# A minibinder against an ArnR1-like winged helix-turn-helix protein

The most distinctive residue of the site was a glycine, whose missing side chain left the backbone accessible beside a hydrophobic helical surface. The target was an ArnR1-like winged helix-turn-helix domain-containing protein from unclassified Theionarchaea.

Target sequence, possibly a single domain: MVTEDDFFQVLGAKDTMKILEYLNQHGGGFYTDLTEVTNTFTVNMRLRELLLFNLIQDHELENGEKWYSLTEKGQQIVELMKDLVKLVGRCSNG

Starting binder, 64 residues: DDDEEEIYKAARKEGLKKAEKFIEEYFREKADDEEMDEDELEELISKAFQVFLRTFFAVIRALS

Structure prediction before any mutation:
Amino acid sequence: MVTEDDFFQVLGAKDTMKILEYLNQHGGGFYTDLTEVTNTFTVNMRLRELLLFNLIQDHELENGEKWYSLTEKGQQIVELMKDLVKLVGRCSNG
Amino acid sequence: DDDEEEIYKAARKEGLKKAEKFIEEYFREKADDEEMDEDELEELISKAFQVFLRTFFAVIRALS
């Protein structure tokens, strides 16, 4: 069972943020695309967790490959991440 | 509906406020002469996002 602390740790991990940003920039991605963002072990764990949290969704294409994309909730999370990146930039200059 | 949108806006506002405070304290405690490489920057963003998320969902629970 995923605890609240596990949820926050998963979403705050930099590998999670990289995966979500990739999906946002490209409108989705295949499993193999995501393994180039981080390693295979991490991708397997993060995809399972992100699906469980309903932040991403999978679509099975006609050729049997799965396409991963952001849900509406996932898109909201990415927008919040972008706000934080901007905030860090402003604070680092000060 | 409209109530859910207002709760989201309040949670986002408070979450960003707490994350900003965390980031400002981080730079205040950082050595004056230390430059930040990409790995350190990514870790700071990750930690700030965790602060945001904890605050965001606490507000959601309080207002729901």
């Amino acid at each position: 069972m995923v605890t609240e602390d596990d949820f926050f740790q998963v979403l705050g991990a930099k590998d999670t943020m990289k995966i979500l940003e990739y999906l946002n920039q490209h409108g989705g991605g295949f499993y193999t695309d995501l393994t180039e963002v981080t390693n295979t072990f991490t991708v397997n764990m993060r995809l399972r967790e992100l699906l469980l949290f309903n932040l991403i969704q999978d679509h099975e294409l006609e050729n049997g490959e799965k396409w991963y994309s952001l849900t509406e909730k996932g898109q909201q999370i990415v927008e919040l991440m972008k706000d934080l990146v901007k905030l860090v930039g402003r604070c680092s200059n000060g | 509906d409209d109530d859910e949108e207002e709760i989201y806006k309040a949670a986002r506002k408070e979450g960003l406020k707490k994350a900003e405070k965390f980031i400002e304290e981080y730079f205040r405690e950082k050595a004056d002469d230390e430059e930040m490489d990409e790995d350190e920057l990514e870790e700071l963003i990750s930690k700030a996002f965790q602060v945001f998320l904890r605050t965001f969902f606490a507000v959601i629970r309080a207002l729901s």

The binder's second helix hydrogen-bonded to that glycine, G12, through S46, and laid hydrophobic side chains across target F7, F8, L11, L80 and L84. Its first helix covered target L87, V88 and C91. All structures and binding effects here were computed, not measured. Each round started from the best design so far, the parent.

1. For E20R, the predicted binding verdict was unfavorable. The glutamate, in the binder's first helix, had rested against target L87, whereas the arginine variant could not be placed reliably. Charge reversal or added bulk may have mattered, but a leucine contact alone did not explain the loss.

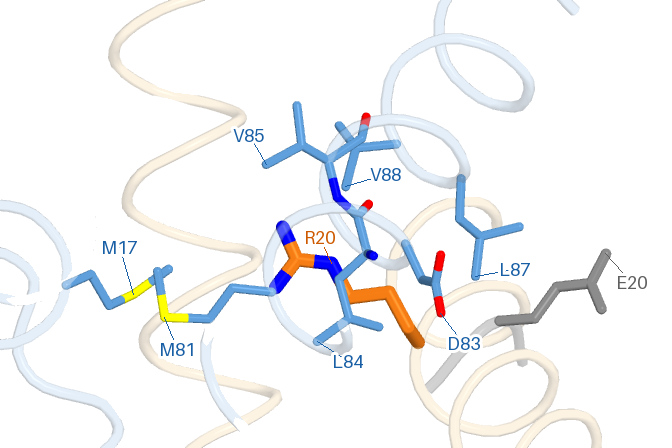
E20R laid onto the parent's pose, with the old side chain gray, the new one orange, and target residues including D83, L84 and L87 blue. These views use one predicted model apiece and draw its polar contacts as dashes; the text goes by what most predictions agree on, which may be fewer bonds.

2. Swapping in E42D left an about equally good predicted binder, and the parent stayed. In the second helix, glutamate had formed a salt bridge with target K18; the shorter aspartate only grazed target K14 and K18. Binder F49 also lost target M81. The salt bridge therefore seemed dispensable.

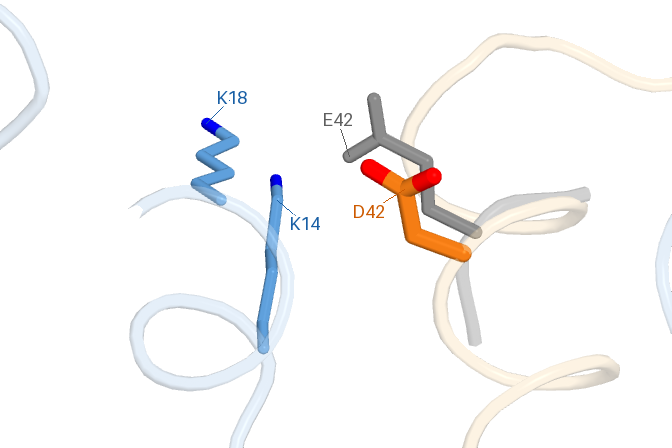
E42D beside target K14 and K18.

3. The variant with E20D and E42P was predicted to bind more weakly than the parent. No dependable pose showed what became of the contacts with target L87 and K18. Both new residues suit helices less well than glutamate, so either might have unsettled the binder.

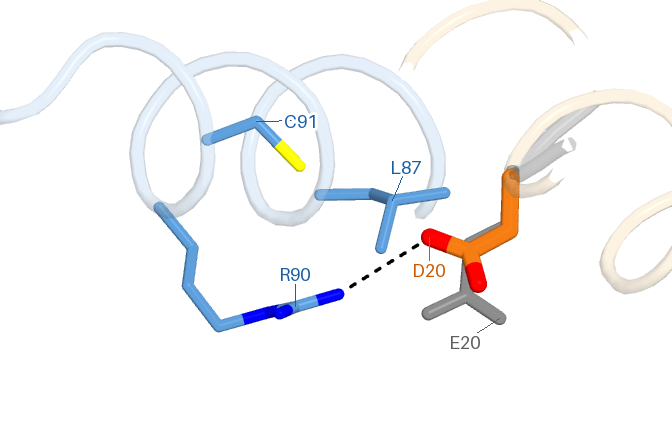
E20D near target L87, R90 and C91.

4. For E20M with F52L, the computed verdict on binding was unfavorable. Binder E20 had touched target L87, and F52, in the second helix, had touched target L80. The variant's placement was uncertain. Losing the aromatic ring may have loosened the packing, though methionine could equally have been responsible.

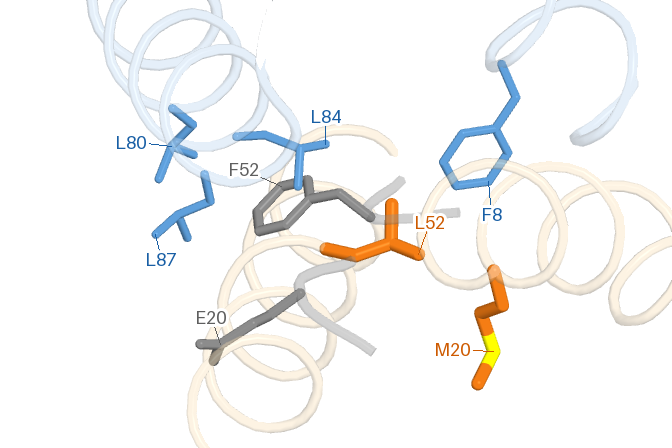
F52L and E20M with target F8, L80, L84 and L87.

5. Swapping in F27L and I45M gave a far stronger predicted binder, which became the parent. In the first helix, L27 kept target C91 but released V88 and S92; in the second, M45 kept target V85 and V88 but released M17. Binder L16, F56 and F57 gained target D83, L80 and I77, respectively, while binder E42 lost its salt bridge and L44 left target V88. Since both substituted positions shed contacts, the benefit plausibly came from the helices settling differently, with neither substitution separately creditable.

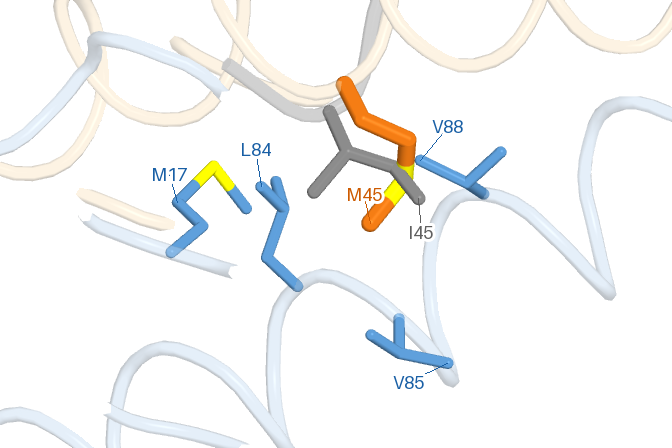
I45M among target M17, L84, V85 and V88.

6. The L16A and F52M variant bound far more weakly than the parent in the prediction. Binder L16, in the first helix, had met target D83, while F52 now spanned target L80, D83 and L84. No reliable pose emerged; trimming both side chains may have hollowed out that shared patch.

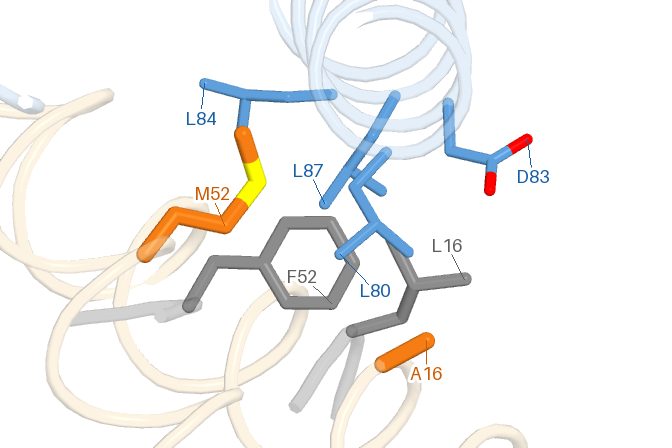
F52M and L16A laid onto the parent's pose, near target L80, D83, L84 and L87.

7. For M45R, the predicted binding verdict was favorable, and the substitution was kept. Arginine retained methionine's contact with target V88 but not V85, while binder Y8 reached target L80 and binder L44 regained target V88. Arginine's long stem can pack while its charged tip stays solvated, and the gain may have come from the contacts added elsewhere.

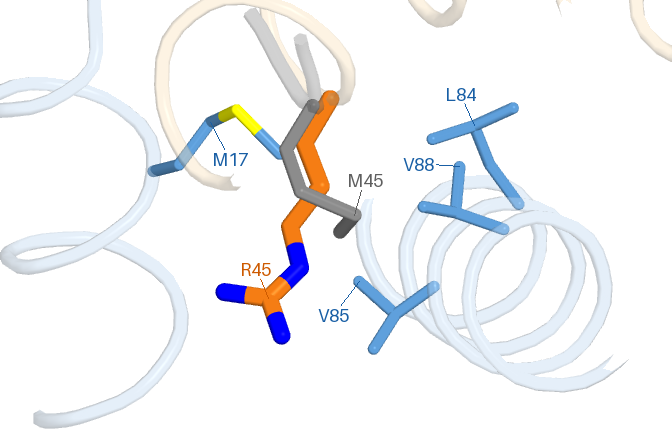
M45R with target M17, L84, V85 and V88.

8. Introducing A48S and F49M left a far weaker predicted binder, with no trustworthy placement. Midway along the second helix, A48 had touched target L84, and F49 had nestled among target L11, M17, L80, M81 and L84. Either the added hydroxyl or the lost ring could have disturbed this hydrophobic center.

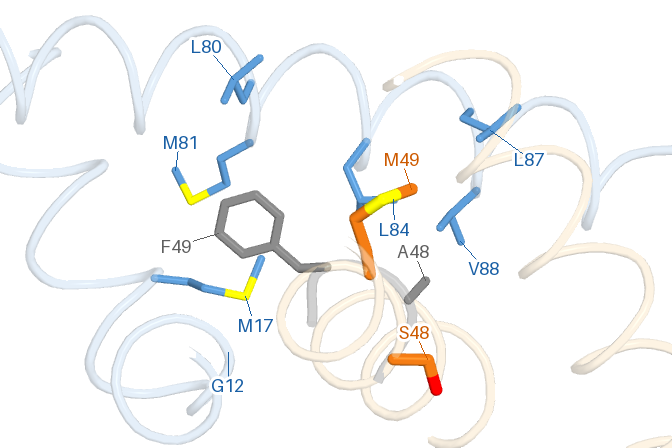
F49M and A48S laid onto the parent's pose, with target residues including M17, L80, M81 and L84.

9. With R45N and S46M, modelled binding was far weaker than the parent's. Binder R45 had lain against target V88, and S46 had hydrogen-bonded to the target G12 backbone. The new pose was unresolved, but methionine lacks serine's hydroxyl and asparagine lacks arginine's reach, so either could have hurt.

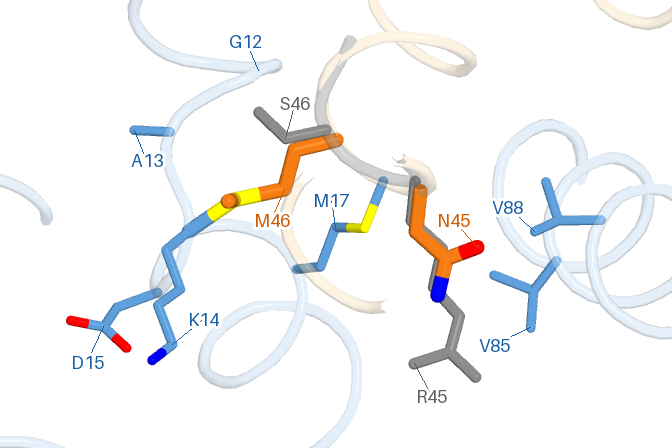
S46M and R45N near target residues including G12, M17 and V88.

10. For A48S alone, the computed binding verdict was strongly unfavorable. Alanine's methyl had sat against target L84, and the serine variant found no convincing pose, perhaps because burying a hydroxyl there was costly. This substitution was enough to account for round 8, leaving the effect of F49M open.

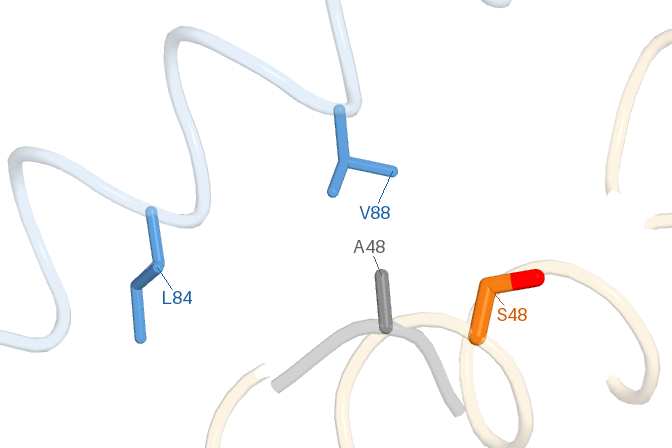
A48S beside target L84 and V88.

11. Swapping in L16Q and F57Y produced a far weaker predicted binder. Glutamine left target D83 and only brushed L87; tyrosine, late in the second helix, kept target F7 and F8 but lost I77. Binder R12 replaced Y8 against target L80, and binder S46 gained packing against target G12. Both substitutions added polarity where nonpolar side chains had packed, a plausible cost at either position.

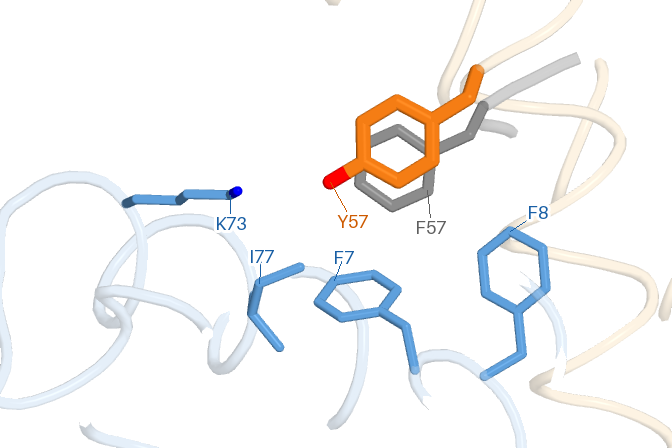
F57Y with target F7, F8, K73 and I77.

12. The S46Y and R61N variant was expected to bind far more weakly than the parent. Serine had bonded to the target G12 backbone, and arginine, near the binder's C terminus, had paired with target E4. Without a reliable pose, crowding by tyrosine and loss of the salt bridge both remained possible causes.

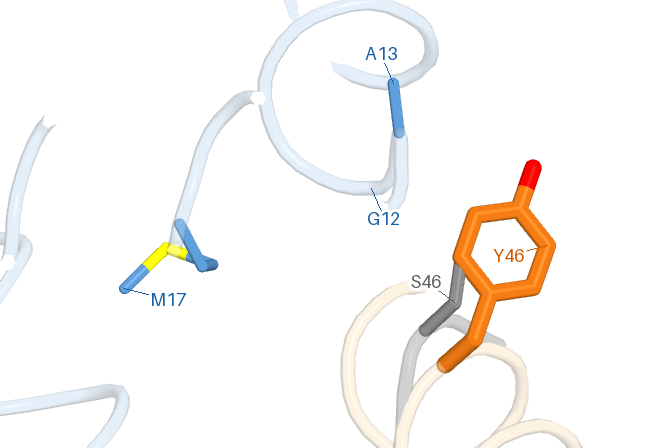
S46Y near target G12, A13 and M17.

13. For E24K with F49M, the predicted binding verdict was favorable, and both were carried forward. In the first helix, lysine reached target C91 where glutamate had made no lasting contact. M49 kept target M81 and L84, exchanging L11, M17 and L80 for G12. Binder R45 gained a hydrogen bond to that glycine's backbone, binder R12 and Q50 gained target L80 and Q9, and binder L44 and R45 left target V88. Flexible methionine may have allowed a closer fit around the glycine, but its contribution could not be separated from lysine's.

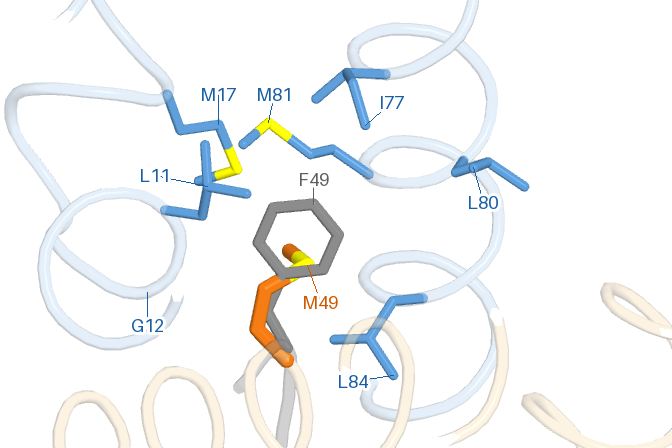
F49M among target residues including L11, G12, M81 and L84.

14. Introducing A19M left a far weaker predicted binder. This first-helix alanine had only skimmed target L84 and L87, and the variant could not be positioned with confidence. There was probably too little room for a longer side chain.

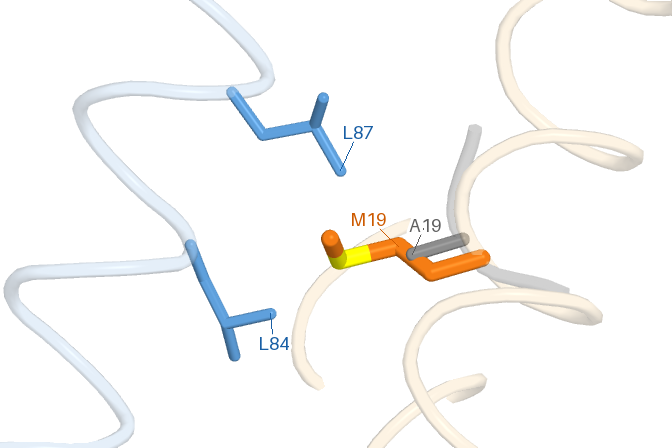
A19M beside target L84 and L87.

15. With E42L and Q50N, computed binding was far weaker than the parent's. Leucine lost glutamate's contact with target K14, and the shorter asparagine, also in the second helix, traded packing against target F8 and Q9 for a hydrogen bond to the F8 backbone. Binder R45 returned from target G12 to V88. Together these shifts suggested a poorer fit around the glycine.

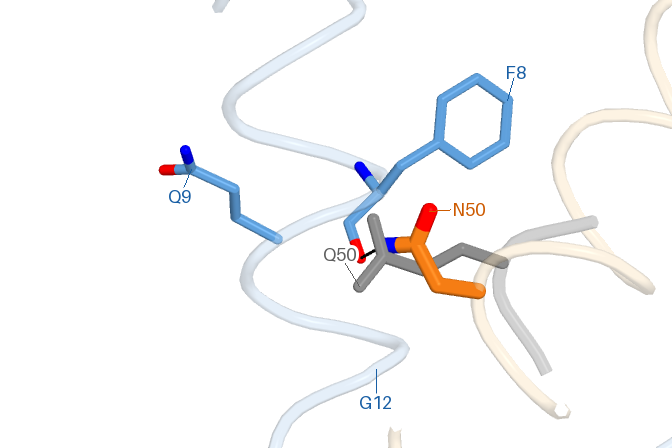
Q50N with target F8, Q9 and G12.

16. For F56I, the predicted binding verdict was neutral, and the parent stayed. Like phenylalanine, isoleucine met target L80 from the second helix, although binder L16 lost target D83. A branched hydrophobic side chain apparently served about as well as the ring.

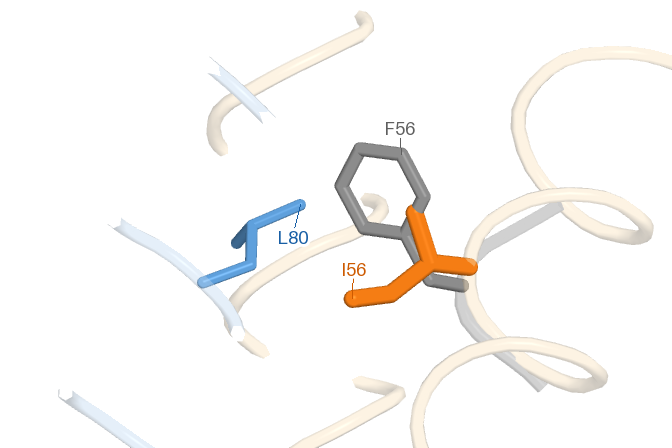
F56I against target L80.

The best design came from round 13. It carried E24K, F27L, I45R and F49M and was predicted to bind far better than the start, with a confidently modelled interface.

Final sequence: DDDEEEIYKAARKEGLKKAEKFIKEYLREKADDEEMDEDELEELRSKAMQVFLRTFFAVIRALS

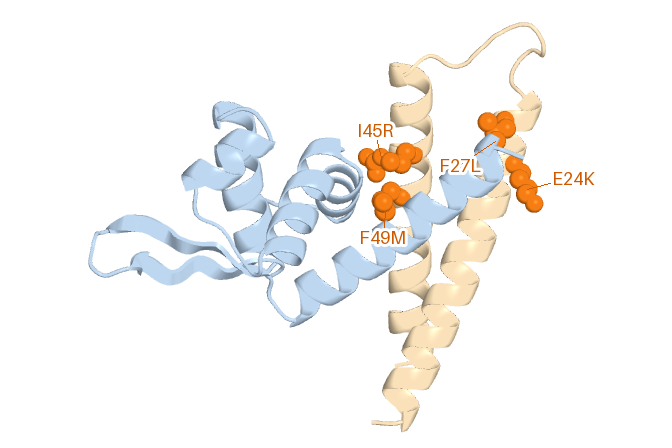
The final complex, with the target pale blue, the binder pale orange, and side chains differing from the start as orange spheres.

Against this target, the predictions favored a hydrophobic second helix: binder A48, M49, F52, L53, F56 and F57 covered target F7, F8, L11, I77, L80, M81 and L84, with isoleucine acceptable at binder position 56. From the first helix, L16 met target D83, while E20, I23, K24 and L27 lined target L87, V88 and C91. Around the glycine, the favored side chains were polar, with binder R45 and S46 bonding to its backbone and Q50 lying against target F8 and Q9. Binder R12, R54 and R61 paired with target D83, D5 and E4, though none was tested alone.

The clearest things to avoid in the binder were a hydroxyl at 48, bulk at 19 and arginine at 20. Large residues at 46, replacements for L16 or F52, tyrosine at 57 and a shorter amide at 50 also accompanied weaker predicted binding, but only in paired substitutions, so those warnings were less certain.